Designing an antibody Fv against an archaeal Lrp/AsnC regulator

A histidine stands on a helix among charged and polar neighbours, offering a ring that can both stack and hydrogen bond. It belongs to our target, an archaeal transcriptional regulator of the Lrp/AsnC family. Every structure and binding effect here is a computed estimate, plausible perhaps, but never measured.

The target sequence is: MIDGTDKAIIQILEDNARASFLDVAKQLKISESTARKRIHNLESEGIIKKYSAIIEPVKVGYGSVALVGIDVISERFLSVAKALTEFDNVKFVATCTGDHMLMVEIWMEKPYELRNFISEKIAKLEGVIRTCPAIINEKLKG

The starting Fv is: VH: QVQLVQSGAEVKKPGASVKVSCKASGYTDTYIIISWVRQAPGQGLEWMGWIILKNGNTNYAQKLQGRVTMTTDTSTSTAYMELRSLRSDDTAVYYCARRIGPMSRFFLLWGRGTLVTVSS VL: DIQMTQSPSSVSASVGDRVTITCRASQGIKDELAWYQQKPGKAPKLLIYAADLLKSGVPSRFSGSGSGTDFTLTISSLQPEDFATYYCQQALEEPLTFGGGTKVEIK

A model of the two together, with the target as the first chain:
Amino acid sequence: MIDGTDKAIIQILEDNARASFLDVAKQLKISESTARKRIHNLESEGIIKKYSAIIEPVKVGYGSVALVGIDVISERFLSVAKALTEFDNVKFVATCTGDHMLMVEIWMEKPYELRNFISEKIAKLEGVIRTCPAIINEKLKG
Amino acid sequence: QVQLVQSGAEVKKPGASVKVSCKASGYTDTYIIISWVRQAPGQGLEWMGWIILKNGNTNYAQKLQGRVTMTTDTSTSTAYMELRSLRSDDTAVYYCARRIGPMSRFFLLWGRGTLVTVSS
Amino acid sequence: DIQMTQSPSSVSASVGDRVTITCRASQGIKDELAWYQQKPGKAPKLLIYAADLLKSGVPSRFSGSGSGTDFTLTISSLQPEDFATYYCQQALEEPLTFGGGTKVEIK
């Protein structure tokens, strides 16, 4: 169970994961000890899972980014999901309901490399029925 | 749900090496820091260092620098700790542990331990 | 390195007794301290973190207090299942270090 102070801490850390315990404390006008203990508890309960930077792909050499829906035969679902998590350029893997069973975000340098990765690495995984790519032109949020 | 599953007990002679495994089962998150802590019989706990499962980056306790190597196999979600040039005072139960989080260096989840016995 | 000194090294107590264990750090560690319970043949189990935060599922008879250098674990009414060795651990800086342990024995 989280309260209003915990929610405010989460929002601060979502906006700036490098905020120190003291930075959080100053923004919320609470003691550093309170901020520290609240953050320790948020990690202990699994509410805060990790801290990460959000990267602009093109500025680090990734000119092609896609969301890809993947359909898989039932008996291969877990093995395909695991294999997808092992590619460094696959930045996001989720199990889904709706039109696709798995959704991934893939970063590649060039469009032809993205198409080739999907066709030769993803689609060739045993049990993959279909891949449905959607090229990301611009992320407006996130 | 989440478990740390360690390899079984080992008996070694002085001068040999031992490699203990720690599999992180029951989850798909690959950004995990596995810490190693050992306990000699009837003694307290000694922190040995950690490894980041995803990228293999390590930090070793200075006392063990040069004798310890930690590695990972991301395809099996397994961390390994190898201790070389074993001495009798390396006899201990070796635990792998996962800390609560990146800012919280408290050990929430522990493996069952692996007894390593070093005797002539 | 930060050295952690526990006292007493052992205590014999009866069921229902209040048991107090202390831990002293060689330098200030704010409230970055954990307490663990370890039963024979088992891995340590986290009881308390950040000096006084009780881990979910741990009985409320366990409490922690302190900051800076002096810390206390209290068992308000000792139960038979509390027979174990207790360790403190500082989490301020690496190398992470543990106290020498306190063995709690049932009389």

That histidine is H40. HC and LC mark the antibody's heavy and light chains, each numbered sequentially, and residues without either label are the target's. Each design is compared with the template, the best design so far.

1. What happens with HC S104N in CDR-H3 and LC Y49F in the framework? The predicted effect is negative. The serine hydrogen bonds to H40 and E43, and the tyrosine to N41 while resting against H40 and S44. With a larger amide at one position and no hydroxyl at the other, the complex cannot be modelled reliably, and either change could be responsible.

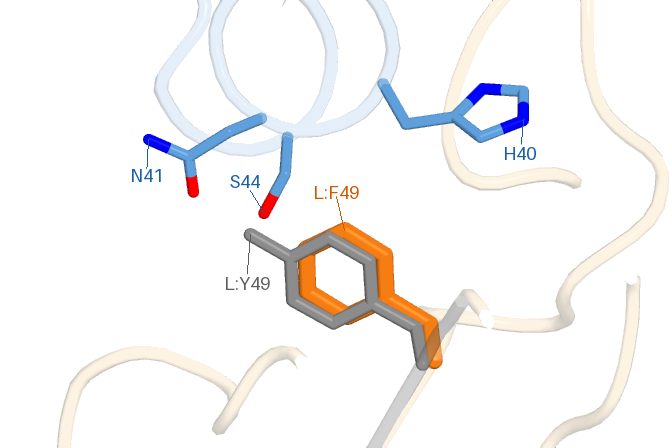
LC Y49F near target H40, N41 and S44, with the old side chain gray, the new one orange and the target's residues blue. Here and below, any dashes link polar atoms that lie close in one sampled model; a bond that most other predictions lack is treated as absent in the text.

2. Can histidine replace phenylalanine in CDR-H3, as HC F106H? The predicted effect is strongly negative. The phenyl ring lies against H40, whereas the variant has no dependable placement. A smaller, more polar ring may cover H40 poorly.

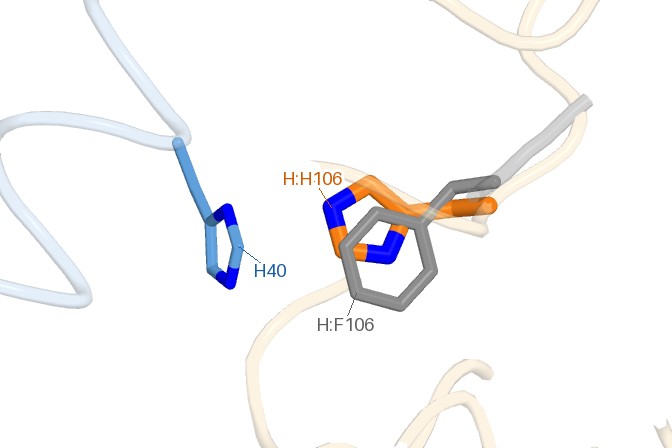
HC F106H beside target H40.

3. How does HC M103I, in the same loop, fare? Its predicted effect is neutral, and the template stays. Isoleucine still touches F21 and Y51 and keeps the backbone hydrogen bond to E43, though it no longer packs against E43. Either hydrophobic shape seems acceptable.

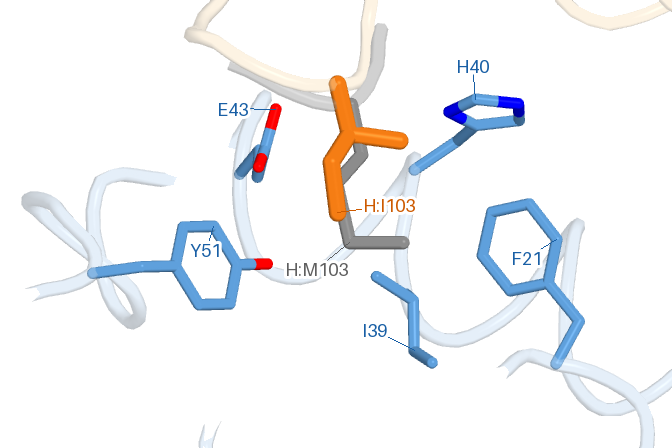
HC M103I among target F21, E43 and Y51.

4. What about HC M103R together with LC Y49F? The predicted effect is positive, and both enter the template. Arginine retains the contacts with F21 and Y51 and the backbone bond to E43, and adds hydrogen bonds to the backbone of A17 and A19. Its long stem and polar tip plausibly suit aromatic residues lying beside exposed loop backbone. LC F49 keeps H40 and S44 but gives up N41, and HC S104 loses its packing against H40. Neither change is isolated, though suspicion for the first design now shifts toward HC S104N.

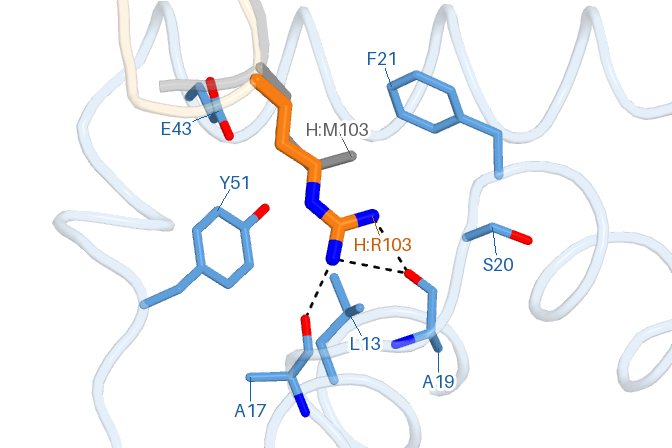
HC M103R with target A17, A19, F21, E43 and Y51.

5. Does HC I100M, in CDR-H3, make a difference? Yes, the predicted effect is positive, and methionine is carried forward. Isoleucine touches E43 and S44, methionine only S44, while elsewhere HC D29 gains a salt bridge to K49. An unbranched chain may let the loop settle better, but the local contacts do not explain the gain.

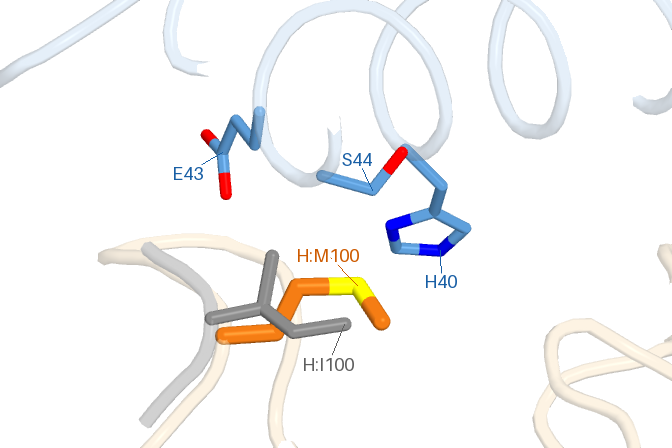
HC I100M near target E43 and S44.

6. Suppose we combine HC Y31N in CDR-H1 with LC L53N in CDR-L2? The predicted effect is negative. Tyrosine leans on K50 and leucine on K37, but the asparagines only graze these lysines. The HC D29 salt bridge and the contact of LC F49 with S44 also go. Short neutral amides probably offer a lysine neither much surface nor an opposite charge.

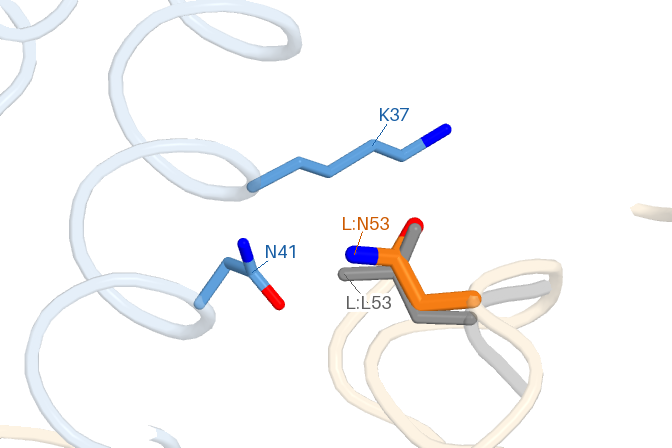
LC L53N near target K37 and N41.

7. What follows from HC R103Y with LC L96S in CDR-L3? This pair has a negative predicted effect. Tyrosine keeps F21, Y51 and the backbone bonds with A19 and E43, and adds I39, but misses A17. HC S75 gains a backbone bond to K82 as HC D29 loses K49. Neither residue at LC 96 contacts the target consistently, so the cost could lie in the missing A17 bond or within the antibody.

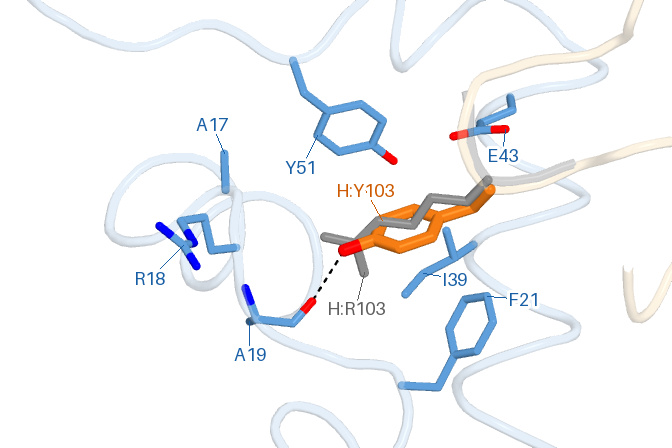
HC R103Y with target A17, A19, F21, I39 and Y51.

8. And HC S104D on its own? The predicted effect is strongly negative. Serine's hydrogen bonds to H40 and E43 give way to a complex with no trustworthy arrangement. Aspartate adds bulk and would bring a negative charge up to E43, both likely liabilities.

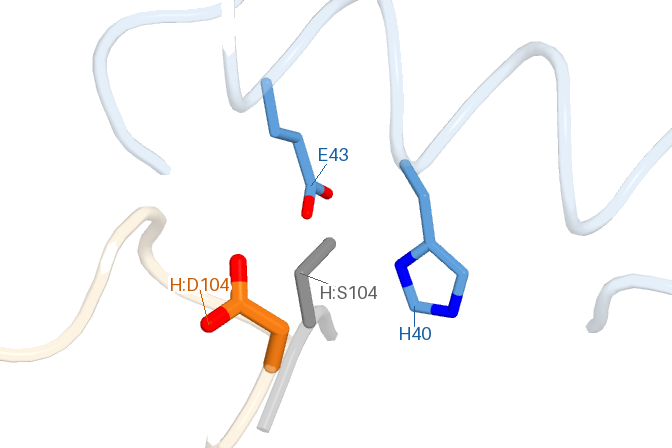
HC S104D beside target H40 and E43.

9. How do LC E32P in CDR-L1 and LC L53V perform together? Their predicted effect is heavily negative, and the binding geometry becomes uncertain. The glutamate lies along R36 and hydrogen bonds to H40, while the leucine meets K37. Proline cannot supply that bond and may distort the loop, and valine has less reach, but their shares cannot be separated.

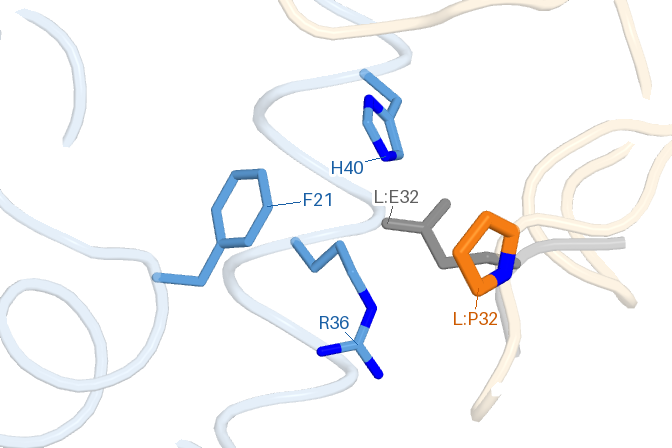
LC E32P near target R36 and H40.

10. What if HC S104G accompanies HC F106K? The predicted effect is sharply negative, with no reliable binding mode. Glycine removes the hydroxyl serving H40 and E43, and lysine replaces the ring against H40 with a flexible, charged chain. Either loss might be enough.

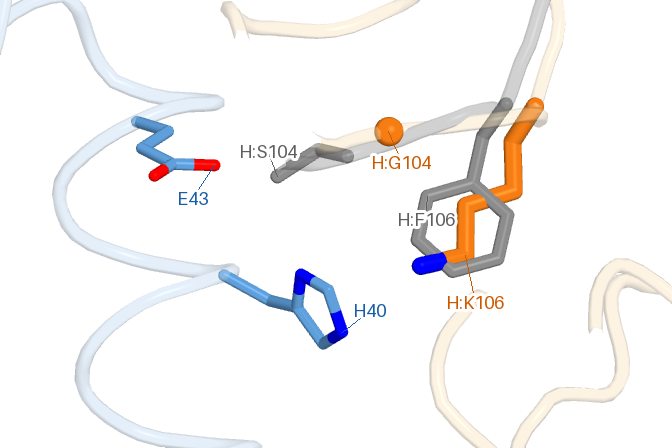
HC S104G and HC F106K around target H40 and E43.

11. What does reversing a charge in CDR-L1, with LC K30D, do? The predicted effect is negligible, so lysine stays. It forms a salt bridge with the target's E32 but sits close to the positive R36. Aspartate still touches R36 and sheds both attraction and repulsion, which may cancel. The HC D29 salt bridge also disappears, suggesting it is not decisive.

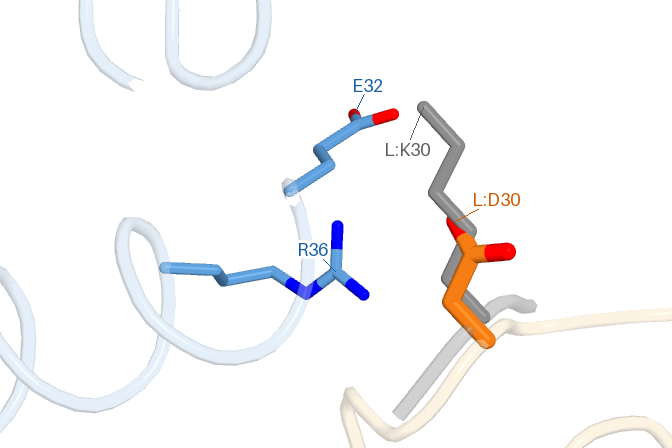
LC K30D between target E32 and R36.

12. Where do HC M100F and, in CDR-L2, LC D52E take us? The predicted effect is negative. Phenylalanine touches E43 as well as S44, and glutamate keeps aspartate's salt bridge to K37 while adding packing there. These extra contacts do not account for the outcome, although larger side chains might strain the fit.

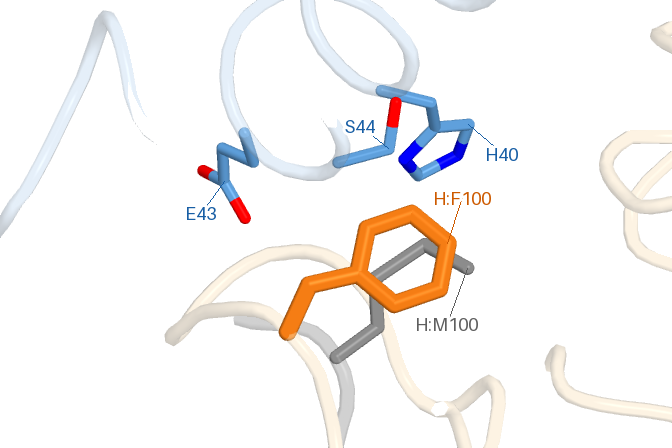
HC M100F near target E43 and S44.

13. What comes of pairing HC G101S with HC S104K in CDR-H3? A large negative effect is predicted. In the template, glycine only brushes E43 and serine bonds to it and to H40, but the variant cannot be placed with confidence. Lysine could in principle pair with E43, yet there may be no room for it, or for a side chain at HC 101.

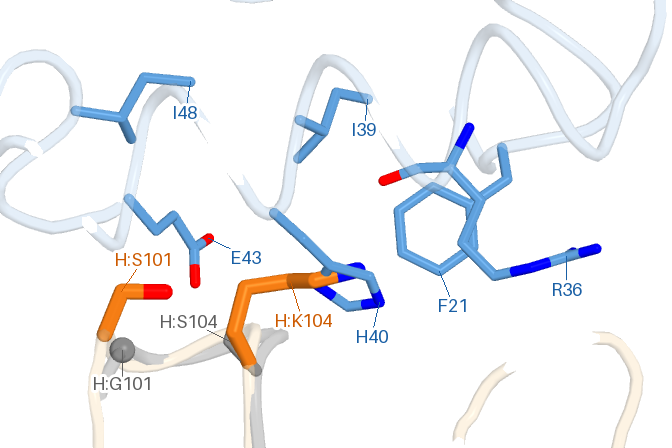
HC S104K and HC G101S laid onto the template's pose, near target R36, H40 and E43.

14. How does HC F106Y compare? The predicted effect is neutral, and phenylalanine remains. Tyrosine rests against H40 just as phenylalanine does. Set beside the histidine result, this suggests that the six-membered ring matters and an added hydroxyl does not.

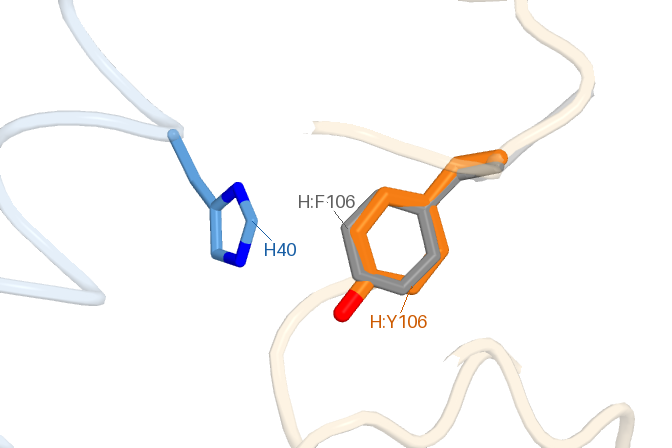
HC F106Y beside target H40.

15. What about HC G101A with HC S104R? The predicted effect is strongly negative, and no convincing complex emerges. Alanine adds a methyl where glycine skims E43, and arginine replaces the small hydrogen-bonding partner of H40 and E43. Crowding at either position is a reasonable inference.

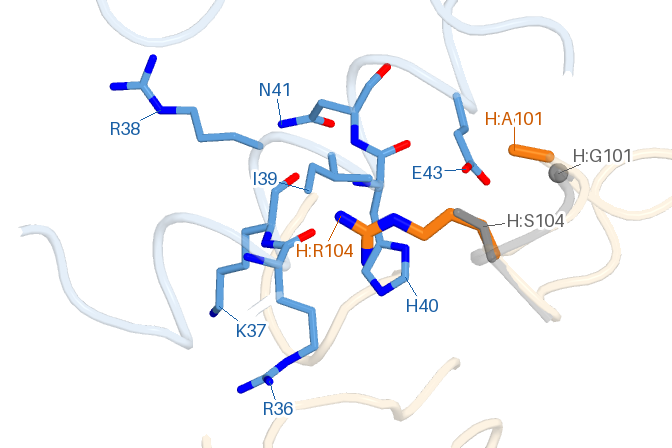
HC S104R and HC G101A laid onto the template's pose, near target R36, H40 and E43.

16. What happens when HC Y31D joins LC D31I in CDR-L1? The predicted effect is positive, and both are kept. HC D31 replaces tyrosine's packing against K50 with a salt bridge, which asparagine could not offer. LC I31 surrenders aspartate's hydrogen bond to S33 and salt bridges to R36 and K37, and instead nestles against these same residues, presumably using the hydrocarbon stems of the basic ones. LC K30 stops packing against R36. The credit belongs to the pair.

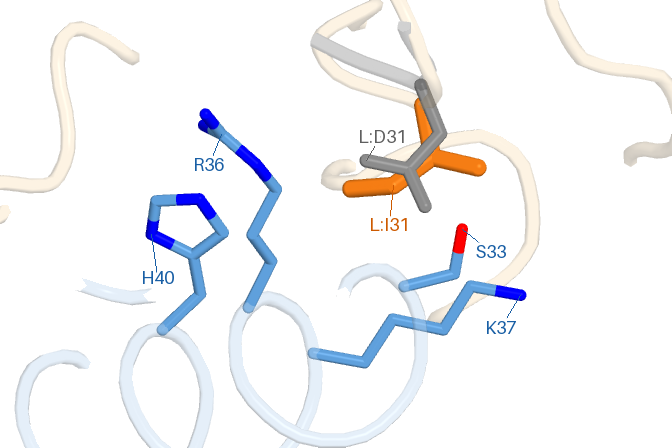
LC D31I among target S33, R36 and K37.

17. What does HC G101E do alone? Its predicted effect is strongly negative. Glutamate makes only glancing contact with E43 and K49, and HC S104 loses its packing against H40 and E43. HC K54 no longer sits near the like charge of K50, evidently too little compensation. A side chain here may displace the loop, and an acidic one may also repel E43.

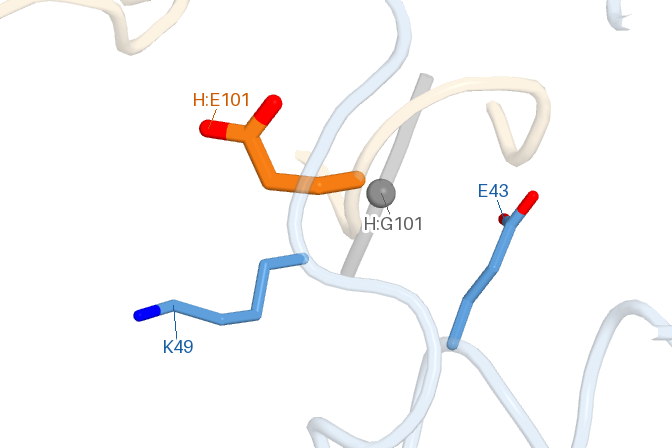
HC G101E near target E43 and K49.

The best design overall is design 16, with HC Y31D, I100M and M103R and LC D31I and Y49F. Its modelled interface is confident, and it is predicted to do far better than the start.

Its sequence is: VH: QVQLVQSGAEVKKPGASVKVSCKASGYTDTDIIISWVRQAPGQGLEWMGWIILKNGNTNYAQKLQGRVTMTTDTSTSTAYMELRSLRSDDTAVYYCARRMGPRSRFFLLWGRGTLVTVSS VL: DIQMTQSPSSVSASVGDRVTITCRASQGIKIELAWYQQKPGKAPKLLIFAADLLKSGVPSRFSGSGSGTDFTLTISSLQPEDFATYYCQQALEEPLTFGGGTKVEIK

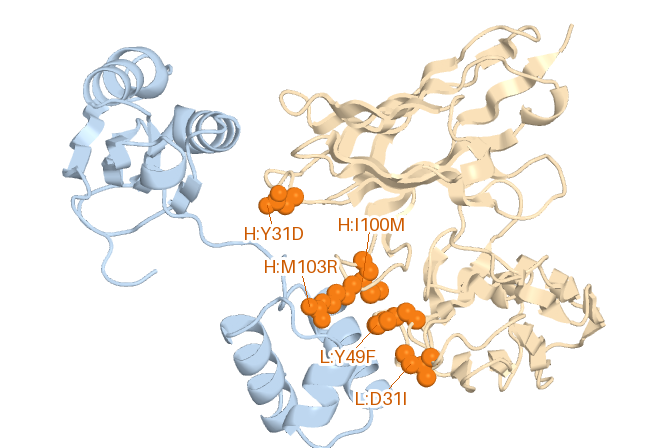
The final complex, with the target pale blue, the binder pale orange and side chains that differ from the start as orange spheres.

What, then, does this target want? The predictions favor close cover around H40 and E43: a small hydroxyl at HC 104, phenylalanine or tyrosine at HC 106, and glycine at HC 101. LC E32 hydrogen bonds to H40 and pairs with R36, though it is never changed alone. Methionine is preferred at HC 100, beside S44, and the best design uses arginine at HC 103 to span F21 and Y51 and reach the backbone of A17 and A19.

Around the basic residues, the favored combination has aspartates at HC 31 for K50 and LC 52 for K37, with hydrophobic side chains at LC 31 and LC 53. The predictions argue against replacing HC S104 or HC G101, above all with an acid near E43, and against giving up the six-membered ring at HC 106.